Nanobody designs against a Bacteroidota nucleotidyltransferase domain-containing protein

The nanobody covers a surface of helices, strands and loops on this nucleotidyltransferase domain-containing protein, where aromatic and aliphatic side chains lie among acidic and basic ones. All structures and binding effects here are computed and still await experimental confirmation.

Target: MITPDLQNQITLAIKALEPEKIILFGSHAYGHTQQDSDIDLLVIKNIPPEKVKEYRLLVRKKLWEKFKGQGKGFDILVDSSDRIKERISLGDLFYDEIIKKGKVIYA

Starting nanobody: EVQLVESGGGLVQAGESLRLSCAASGSIGRPKMMGWYRQPPGKQREGVAAISSGGDPRYAESVKGRFAISKANAKNTVYLQMNSLRPEDTAVYYCKVLQRSQFYWGQGTQVTVSS

Predicted structure:
């Protein structure tokens, strides 16, 4: 689990990019944190698929600027709410886990 | 660059077992999630089983109790033990991995279950 202060710092770094929602998943959400584990975030942004790569890079840049020199790594997924719902309806077990077990840190 | 290599597919009779394996290579670090998907003839690809570093294994309802997913972290390898196979399990089975903000797919391995 990440501390409330770290959670707040993450959301403030990304907030200017106006995400719809940020979900923490993986070991940091489920309490199985190992040293040097990257922090896994799903950033939900309602944008066309062709814009996703650019948006993800902007999110990574904001996090790097905020956390450079602090030894924190981030793995960032970006997708729209409609596409996530569609994939889950087709049986996507990865998104299903993230949505059901992830911790919403910004909405 | 992550490359996924599946093996273990084949032709079997209903009631028999197969074990699929998928090794992730060329990657740095450990996959965040690994899983198996399948595409039955003429149908869309569907989830079969998934396992993450922080979560319990998850299964599609149609395979619960018959299939078991496991992983070997030191080898970045995920396995699917498929028991009590049925003709409706016939499909191309794909390995799927989430790592470094990317989803990766294997090329697939055919599983055919005859009655």
């Amino acid at each position: 689990m990440i501390t409330p202060d770290l959670q707040n710092q993450i959301t403030l770094a990304i907030k200017a990019l106006e995400p719809e929602k940020i979900i923490l998943f993986g070991s940091h959400a489920y309490g199985h944190t190992q040293q040097d584990s990257d922090i896994d975030l799903l950033v939900i942004k309602n944008i066309p698929p062709e814009k996703v790569k650019e948006y993800r890079l902007l999110v990574r840049k904001k996090l790097w600027e905020k956390f450079k020199g602090q030894g924190k790594g981030f793995d960032i997924l970006v997708d729209s709410s409609d596409r996530i719902k569609e994939r889950i309806s087709l049986g996507d077990l990865f998104y299903d886990e993230i949505i059901k077990k992830g911790k919403v840190i910004y909405a | 660059e992550v490359q996924l290599v599946e093996s273990g597919g084949g032709l079997v009779q209903a009631g028999e077992s197969l074990r699929l394996s998928c090794a992730a290579s060329g990657s740095i670090g450990r996959p965040k999630m690994m899983g198996w998907y399948r595409q039955p003839p003429g149908k869309q690809r569907e989830g079969v089983a998934a396992i993450s570093s922080g979560g319990d294994p998850r299964y599609a309802e149609s395979v619960k109790g018959r299939f078991a997913i496991s992983k070997a972290n030191a080898k970045n390898t995920v396995y699917l033990q498929m028991n009590s196979l049925r003709p409706e399990d016939t499909a191309v089975y794909y390995c799927k991995v989430l790592q470094r903000s990317q989803f990766y797919w294997g090329q697939g391995t055919q599983v055919t279950v005859s009655s």

Numbering runs sequentially along each chain, without an antibody scheme. Swaps are always in the binder, and the starting nanobody is the first lead.

Design 1. Q102D replaces a CDR3 glutamine that only grazes target Arg56 and Leu77. The predicted interface is better than the current lead's, and the swap is carried forward. Asp102 forms a salt bridge with target Arg56, while binder Arg100 gains bridges to target Asp38 and Asp75. The added charge pairing may help in this sequence, though its parts cannot be separated.

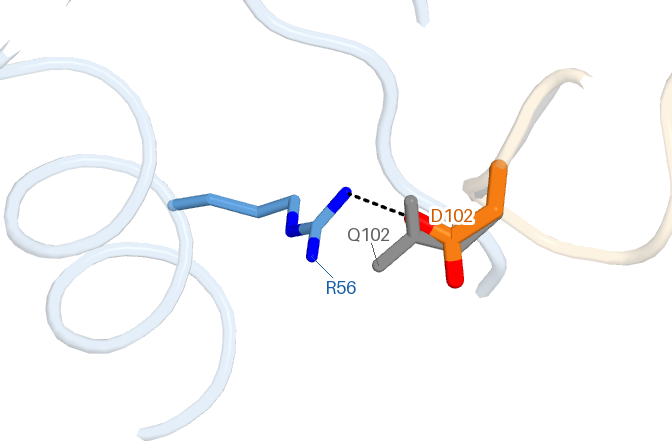
Q102D beside target Arg56, with the old side chain gray, the new one orange and target residues blue. Each close-up shows one of several predicted models, with close polar atoms joined by dashes; the discussion ignores those that don't recur across predictions.

Design 2. K32R changes a CDR1 lysine that packs against and forms salt bridges with target Asp40 and Asp75. With it in the sequence, predicted affinity is lower, so the lead stands. Arg32 keeps both bridges and adds target Asp38, but binder Phe103 loses contact with target Tyr95. That lost packing may outweigh the extra bridge.

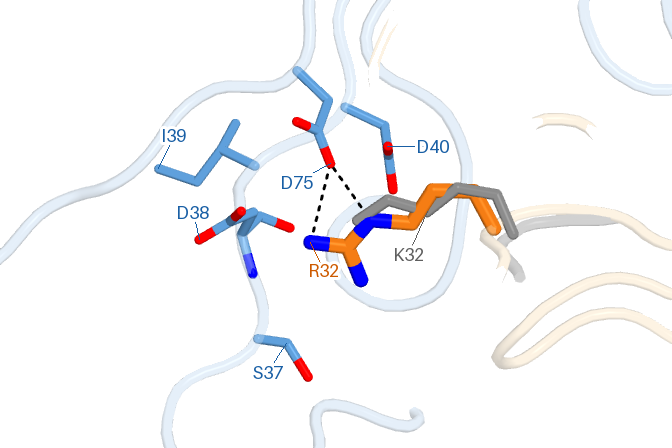
K32R with target Asp38, Asp40 and Asp75.

Design 3. R58Y replaces a CDR2 arginine that bridges to target Asp96, rests on Glu97 and sits near the like-charged Lys100. If it is applied, binding is expected to fall sharply, and it is dropped. Tyr58 hydrogen-bonds to target Glu97 and Lys101, but neutral tyrosine cannot replace the Asp96 salt bridge, which is the probable cost.

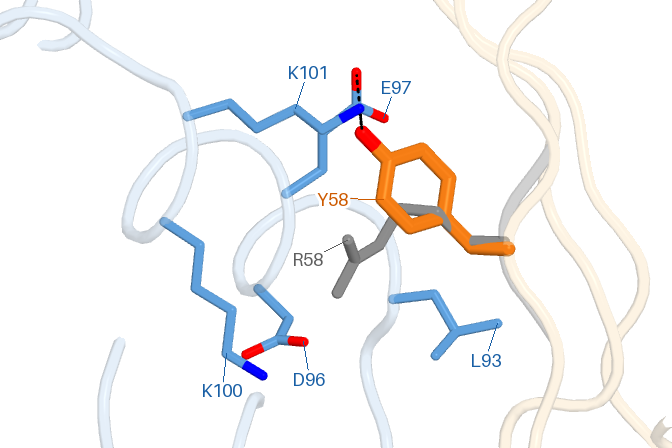
R58Y with target Asp96, Glu97, Lys100 and Lys101.

Design 4. K32R and M33I alter CDR1, where Lys32 pairs with target Asp40 and Asp75, and Met33 lies against target Phe94, Glu97 and Ile98. The modelled interface is far worse than the current lead's, and neither swap is kept. No reliable binding arrangement emerges. K32R alone does less harm, so branched isoleucine may fit poorly where flexible methionine sits.

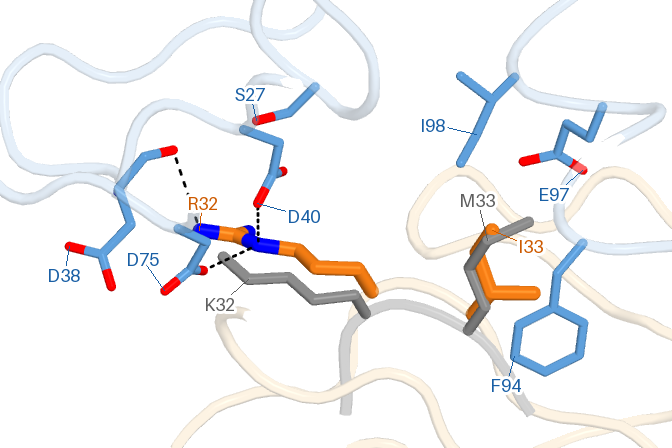
K32R and M33I with target Asp40, Asp75, Phe94, Glu97 and Ile98.

Design 5. G55A changes a CDR2 glycine that skims target Tyr30 and Lys101. S101G trims a CDR3 serine that packs against target Arg56 and hydrogen-bonds to it and to the Ile76 backbone. With both in place, predicted affinity is higher, making this the current lead. Ala55 packs against target Tyr30 and Lys101, and Gly101 keeps the backbone bond to Arg56. Binder Arg100 leaves target Asp38 and Asp75 and bonds to Arg60 through its backbone. Added packing or a more pliable CDR3 could be responsible; neither swap is tested alone.

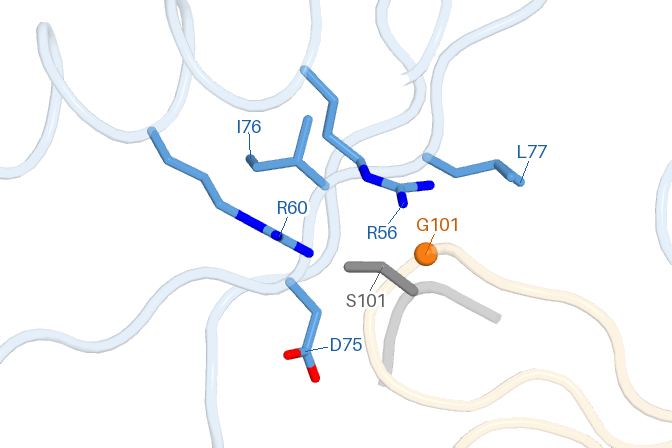
S101G with target Arg56, Arg60, Asp75 and Ile76.

Design 6. G101S and F103A change CDR3, where Gly101 bonds to target Arg56 and Phe103 nestles against target Leu77, Phe94 and Tyr95. If both are applied, computed binding drops steeply, and the lead stays. Ser101 packs against Arg56, but Ala103 holds no lasting contact, and binder Met33 and Tyr37 lose contacts too. Removing a ring from a hydrophobic patch is a plausible cause, though the serine may contribute.

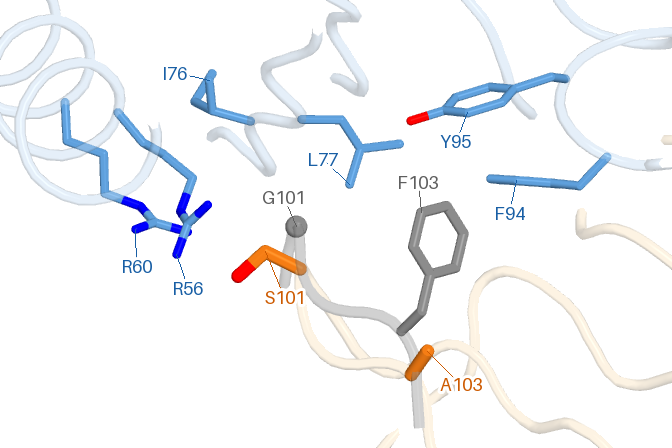
G101S and F103A with target Arg56, Leu77, Phe94 and Tyr95.

Design 7. K32R returns in the newer background, where Lys32 still pairs with target Asp40 and Asp75. The interface is predicted to be better than the current lead's, and the swap is kept. Arg32 retains both bridges and hydrogen-bonds to the target Asp38 backbone, while binder Gly101 gains a backbone bond to Asp75. Unlike in design 2, the lead's Arg100 no longer occupies these aspartates, which may leave room for arginine's broad, multi-donor head.

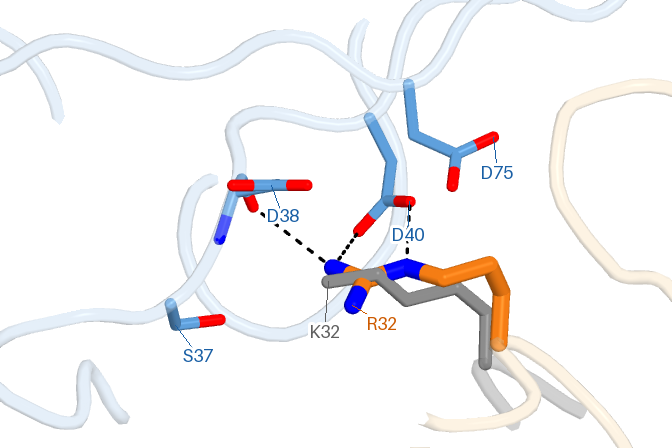
K32R with target Ser37, Asp38, Asp40 and Asp75.

Design 8. M33S shortens the methionine that lies across target Phe94, Glu97 and Ile98. Once it is in, predicted affinity is much lower, and it is discarded. Ser33 reaches only Phe94, and binder Arg32 and Gly101 lose their newly gained hydrogen bonds. A long nonpolar side chain seems both to fill this space and to steady its neighbors.

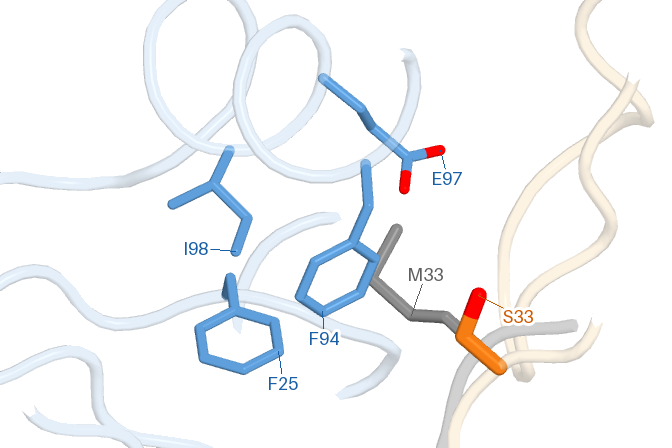
M33S with target Phe94, Glu97 and Ile98.

Design 9. S53A changes a CDR2 serine that brushes target Gly26, Ser27 and Tyr30. If it is applied, modelled binding stays about flat, so the lead is unchanged. Ala53 is just as loosely engaged, suggesting that the hydroxyl contributes little.

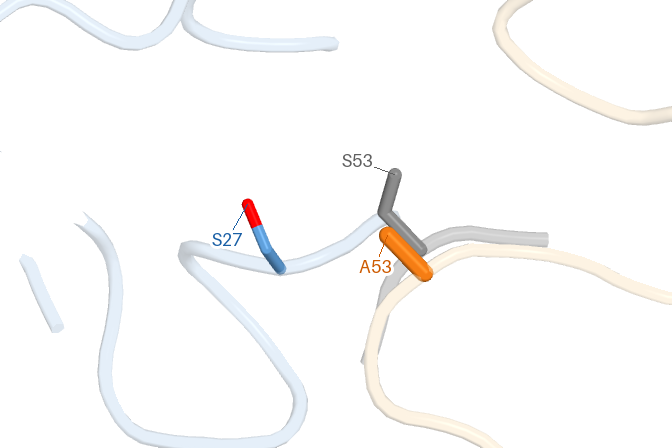
S53A beside target Ser27.

Design 10. D102E lengthens the acid that pairs with target Arg56. The computed interface is about equal to the current lead's, and Asp102 stays. Glu102 keeps the salt bridge and adds packing against Arg56, whose flexible side chain can probably accommodate either length.

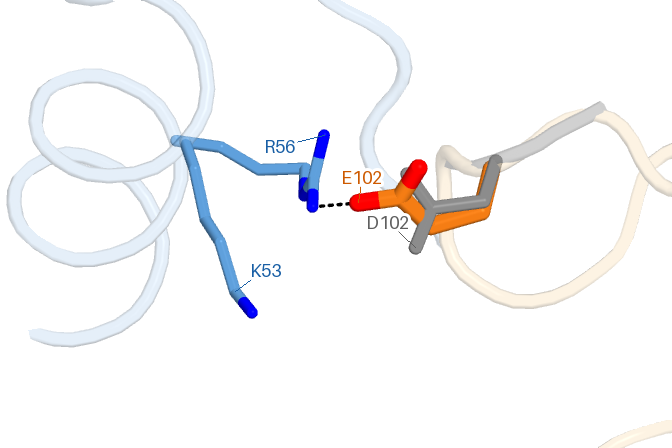
D102E with target Lys53 and Arg56.

Design 11. M33P replaces the methionine on target Phe94, Glu97 and Ile98, and G101A changes the glycine whose backbone bonds to target Arg56 and Asp75. With both present, predicted affinity is far lower, and neither is kept. The complex has no trustworthy geometry to read contacts from. Proline lacks methionine's reach and alanine restricts the backbone more than glycine, so either could be responsible.

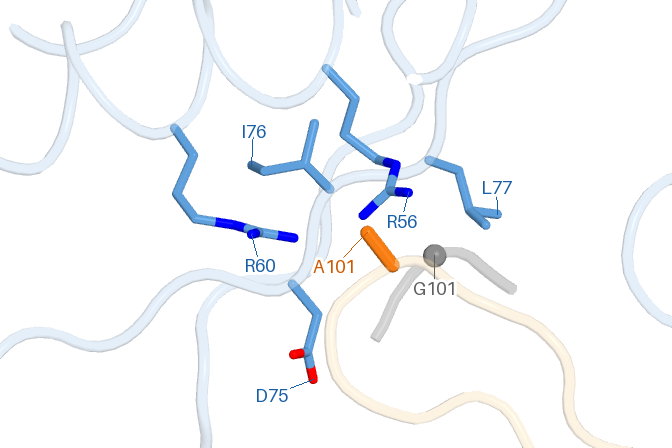
G101A with target Arg56, Arg60 and Asp75.

Design 12. R32N replaces the arginine that bridges to target Asp40 and Asp75 and bonds to the Asp38 backbone. If it is applied, binding is expected to go down, and the lead holds. Asn32 hydrogen-bonds to Asp40 and Asp75, and binder Gly101 loses its bond to Asp75. Neutral hydrogen bonds appear to be an incomplete substitute for charge pairing.

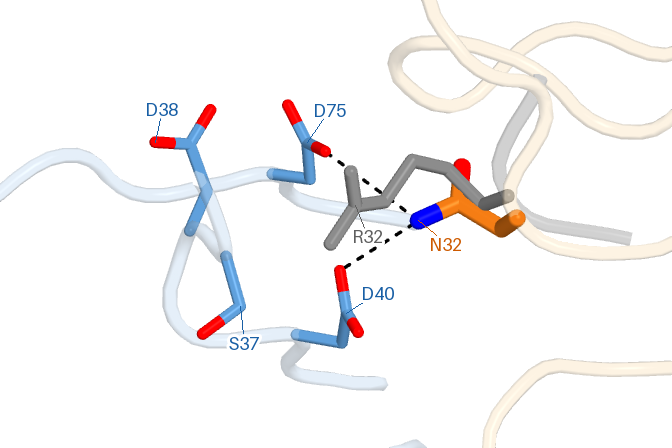
R32N with target Asp38, Asp40 and Asp75.

Design 13. G54Y puts a ring on a CDR2 glycine that lightly touches target Tyr30 and His32. The predicted interface is worse than the current lead's, so Gly54 stays. Tyr54 packs against target Gly26, Ser27 and Tyr30, and binder Met33 gains target Phe25. These added contacts do not explain the decline; the loop may need glycine's backbone freedom.

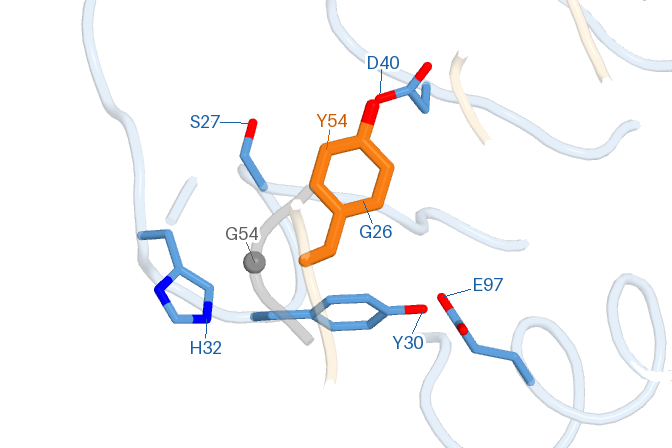
G54Y with target Gly26, Ser27, Tyr30 and His32.

Design 14. R32Y exchanges the arginine held by target Asp38, Asp40 and Asp75 for an aromatic residue. Once it is in, computed affinity is much lower, and it is set aside. Tyr32 only grazes Asp40, binder Met33 loses target Ile98, and binder Gly101 loses target Asp75. A bulky, uncharged ring seems to forfeit the salt bridges and disturb nearby contacts.

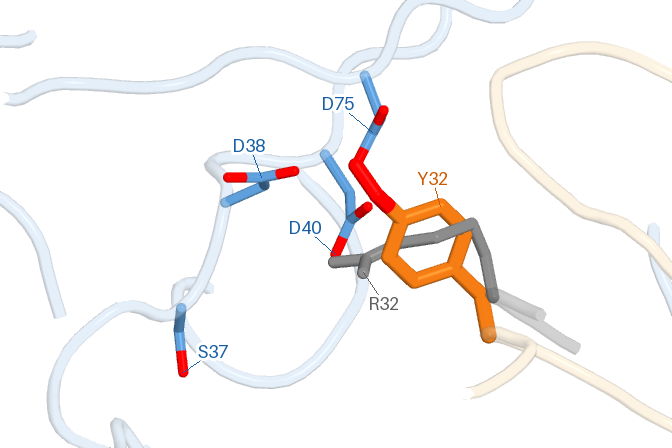
R32Y with target Asp38, Asp40 and Asp75.

Design 15. R100W replaces a CDR3 arginine that bonds to target Arg60 through its backbone. If it is applied, predicted binding stays roughly level, and the lead is retained. Trp100 keeps that bond and adds a backbone bond to target Asp75, while binder Arg32 loses its bridge there. The changes may offset each other, and position 100 appears to work mainly through its backbone here.

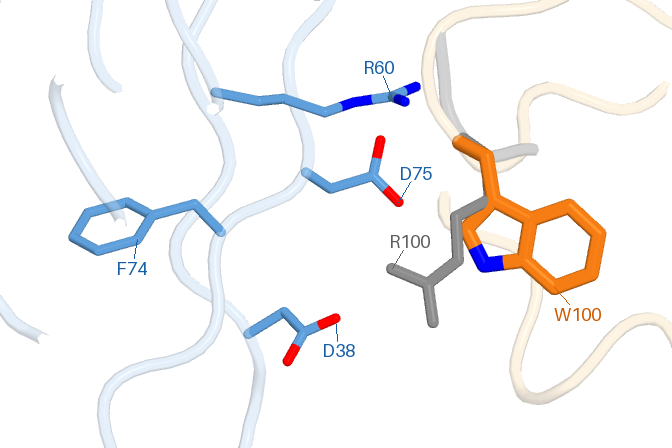
R100W with target Asp38, Arg60, Phe74 and Asp75.

Design 16. D102Q restores glutamine in place of the aspartate paired with target Arg56. The modelled interface is about as good as the current lead's, which stays. Gln102 packs against Arg56 without a salt bridge, and binder Arg100 loses its bond to target Arg60. The glutamine hardly reached Arg56 at the start, so closer packing may now make up for the missing charge.

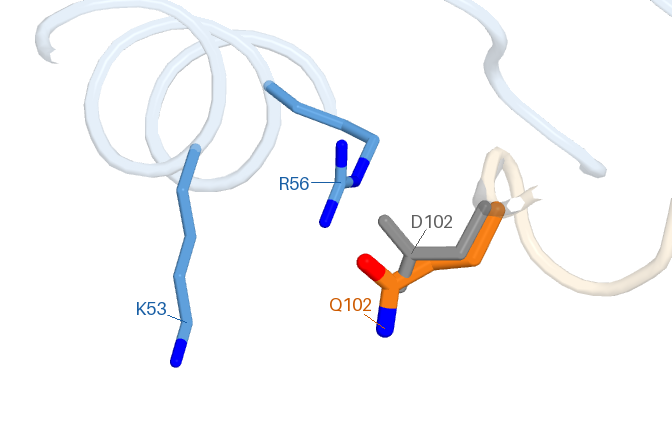
D102Q with target Lys53 and Arg56.

Design 17. R32E reverses the charge of the arginine engaging target Asp38, Asp40 and Asp75. With it in the sequence, predicted affinity is lower, and it is not kept. Glu32 presses against the like-charged Asp40 and Asp75, and binder Gly101 loses its bond to Asp75. Repulsion is a likely cause, although tyrosine fares worse still, so shape probably matters too.

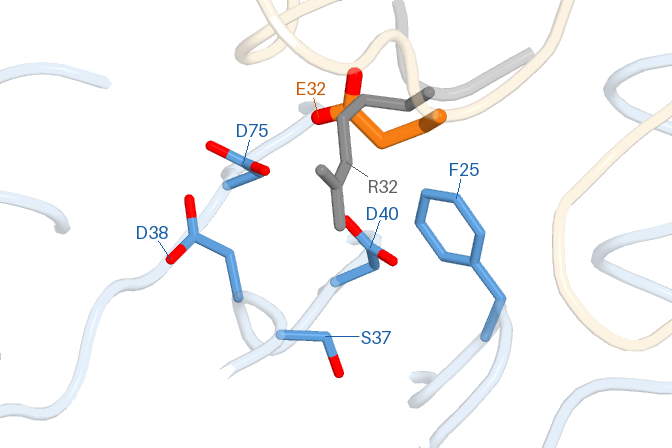
R32E with target Asp38, Asp40 and Asp75.

The best overall is design 7, carrying K32R, G55A, S101G and Q102D. It is predicted to bind far better than the starting nanobody, with a confidently modelled interface.

Final nanobody: EVQLVESGGGLVQAGESLRLSCAASGSIGRPRMMGWYRQPPGKQREGVAAISSGADPRYAESVKGRFAISKANAKNTVYLQMNSLRPEDTAVYYCKVLQRGDFYWGQGTQVTVSS

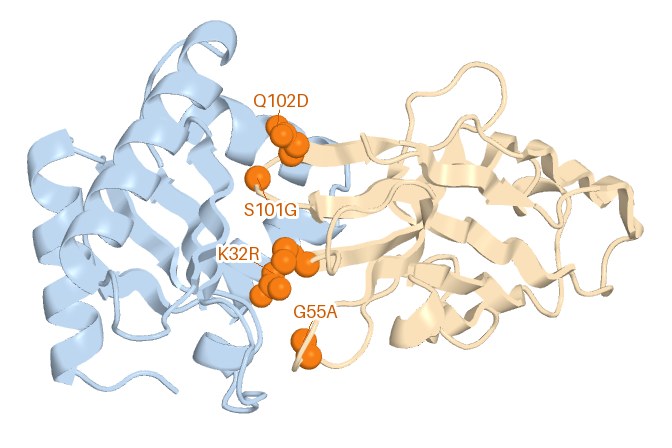
The final complex, with the target pale blue, the binder pale orange and side chains that differ from the start as orange spheres.

The predictions favor a binder that covers the hydrophobic patch around target Phe94 and meets the surrounding acids with positive charges. Long, flexible Met33 suits target Phe94 and Ile98, and aromatic Phe103 suits Leu77, Phe94 and Tyr95, although Phe103 is only changed in a pair. Binder Arg58 should keep its charge for target Asp96. Position 32 needs a basic residue for target Asp40 and Asp75, with arginine preferred only once Ala55 and Gly101 are present. Binder Ala50, Leu98 and Lys96 also contact Phe94, the last bridging to target Asp92, but none is varied.

Small residues are favored at binder positions 54, 55 and 101, the last two as a pair. In the final background, positions 53, 100 and 102 tolerate the alternatives tried. The predictions argue against neutral or acidic residues at 32, a short or constrained one at 33, and tyrosine at 54 or 58. Extra contacts alone do not ensure better predicted binding, and a swap's value can change with the rest of the sequence.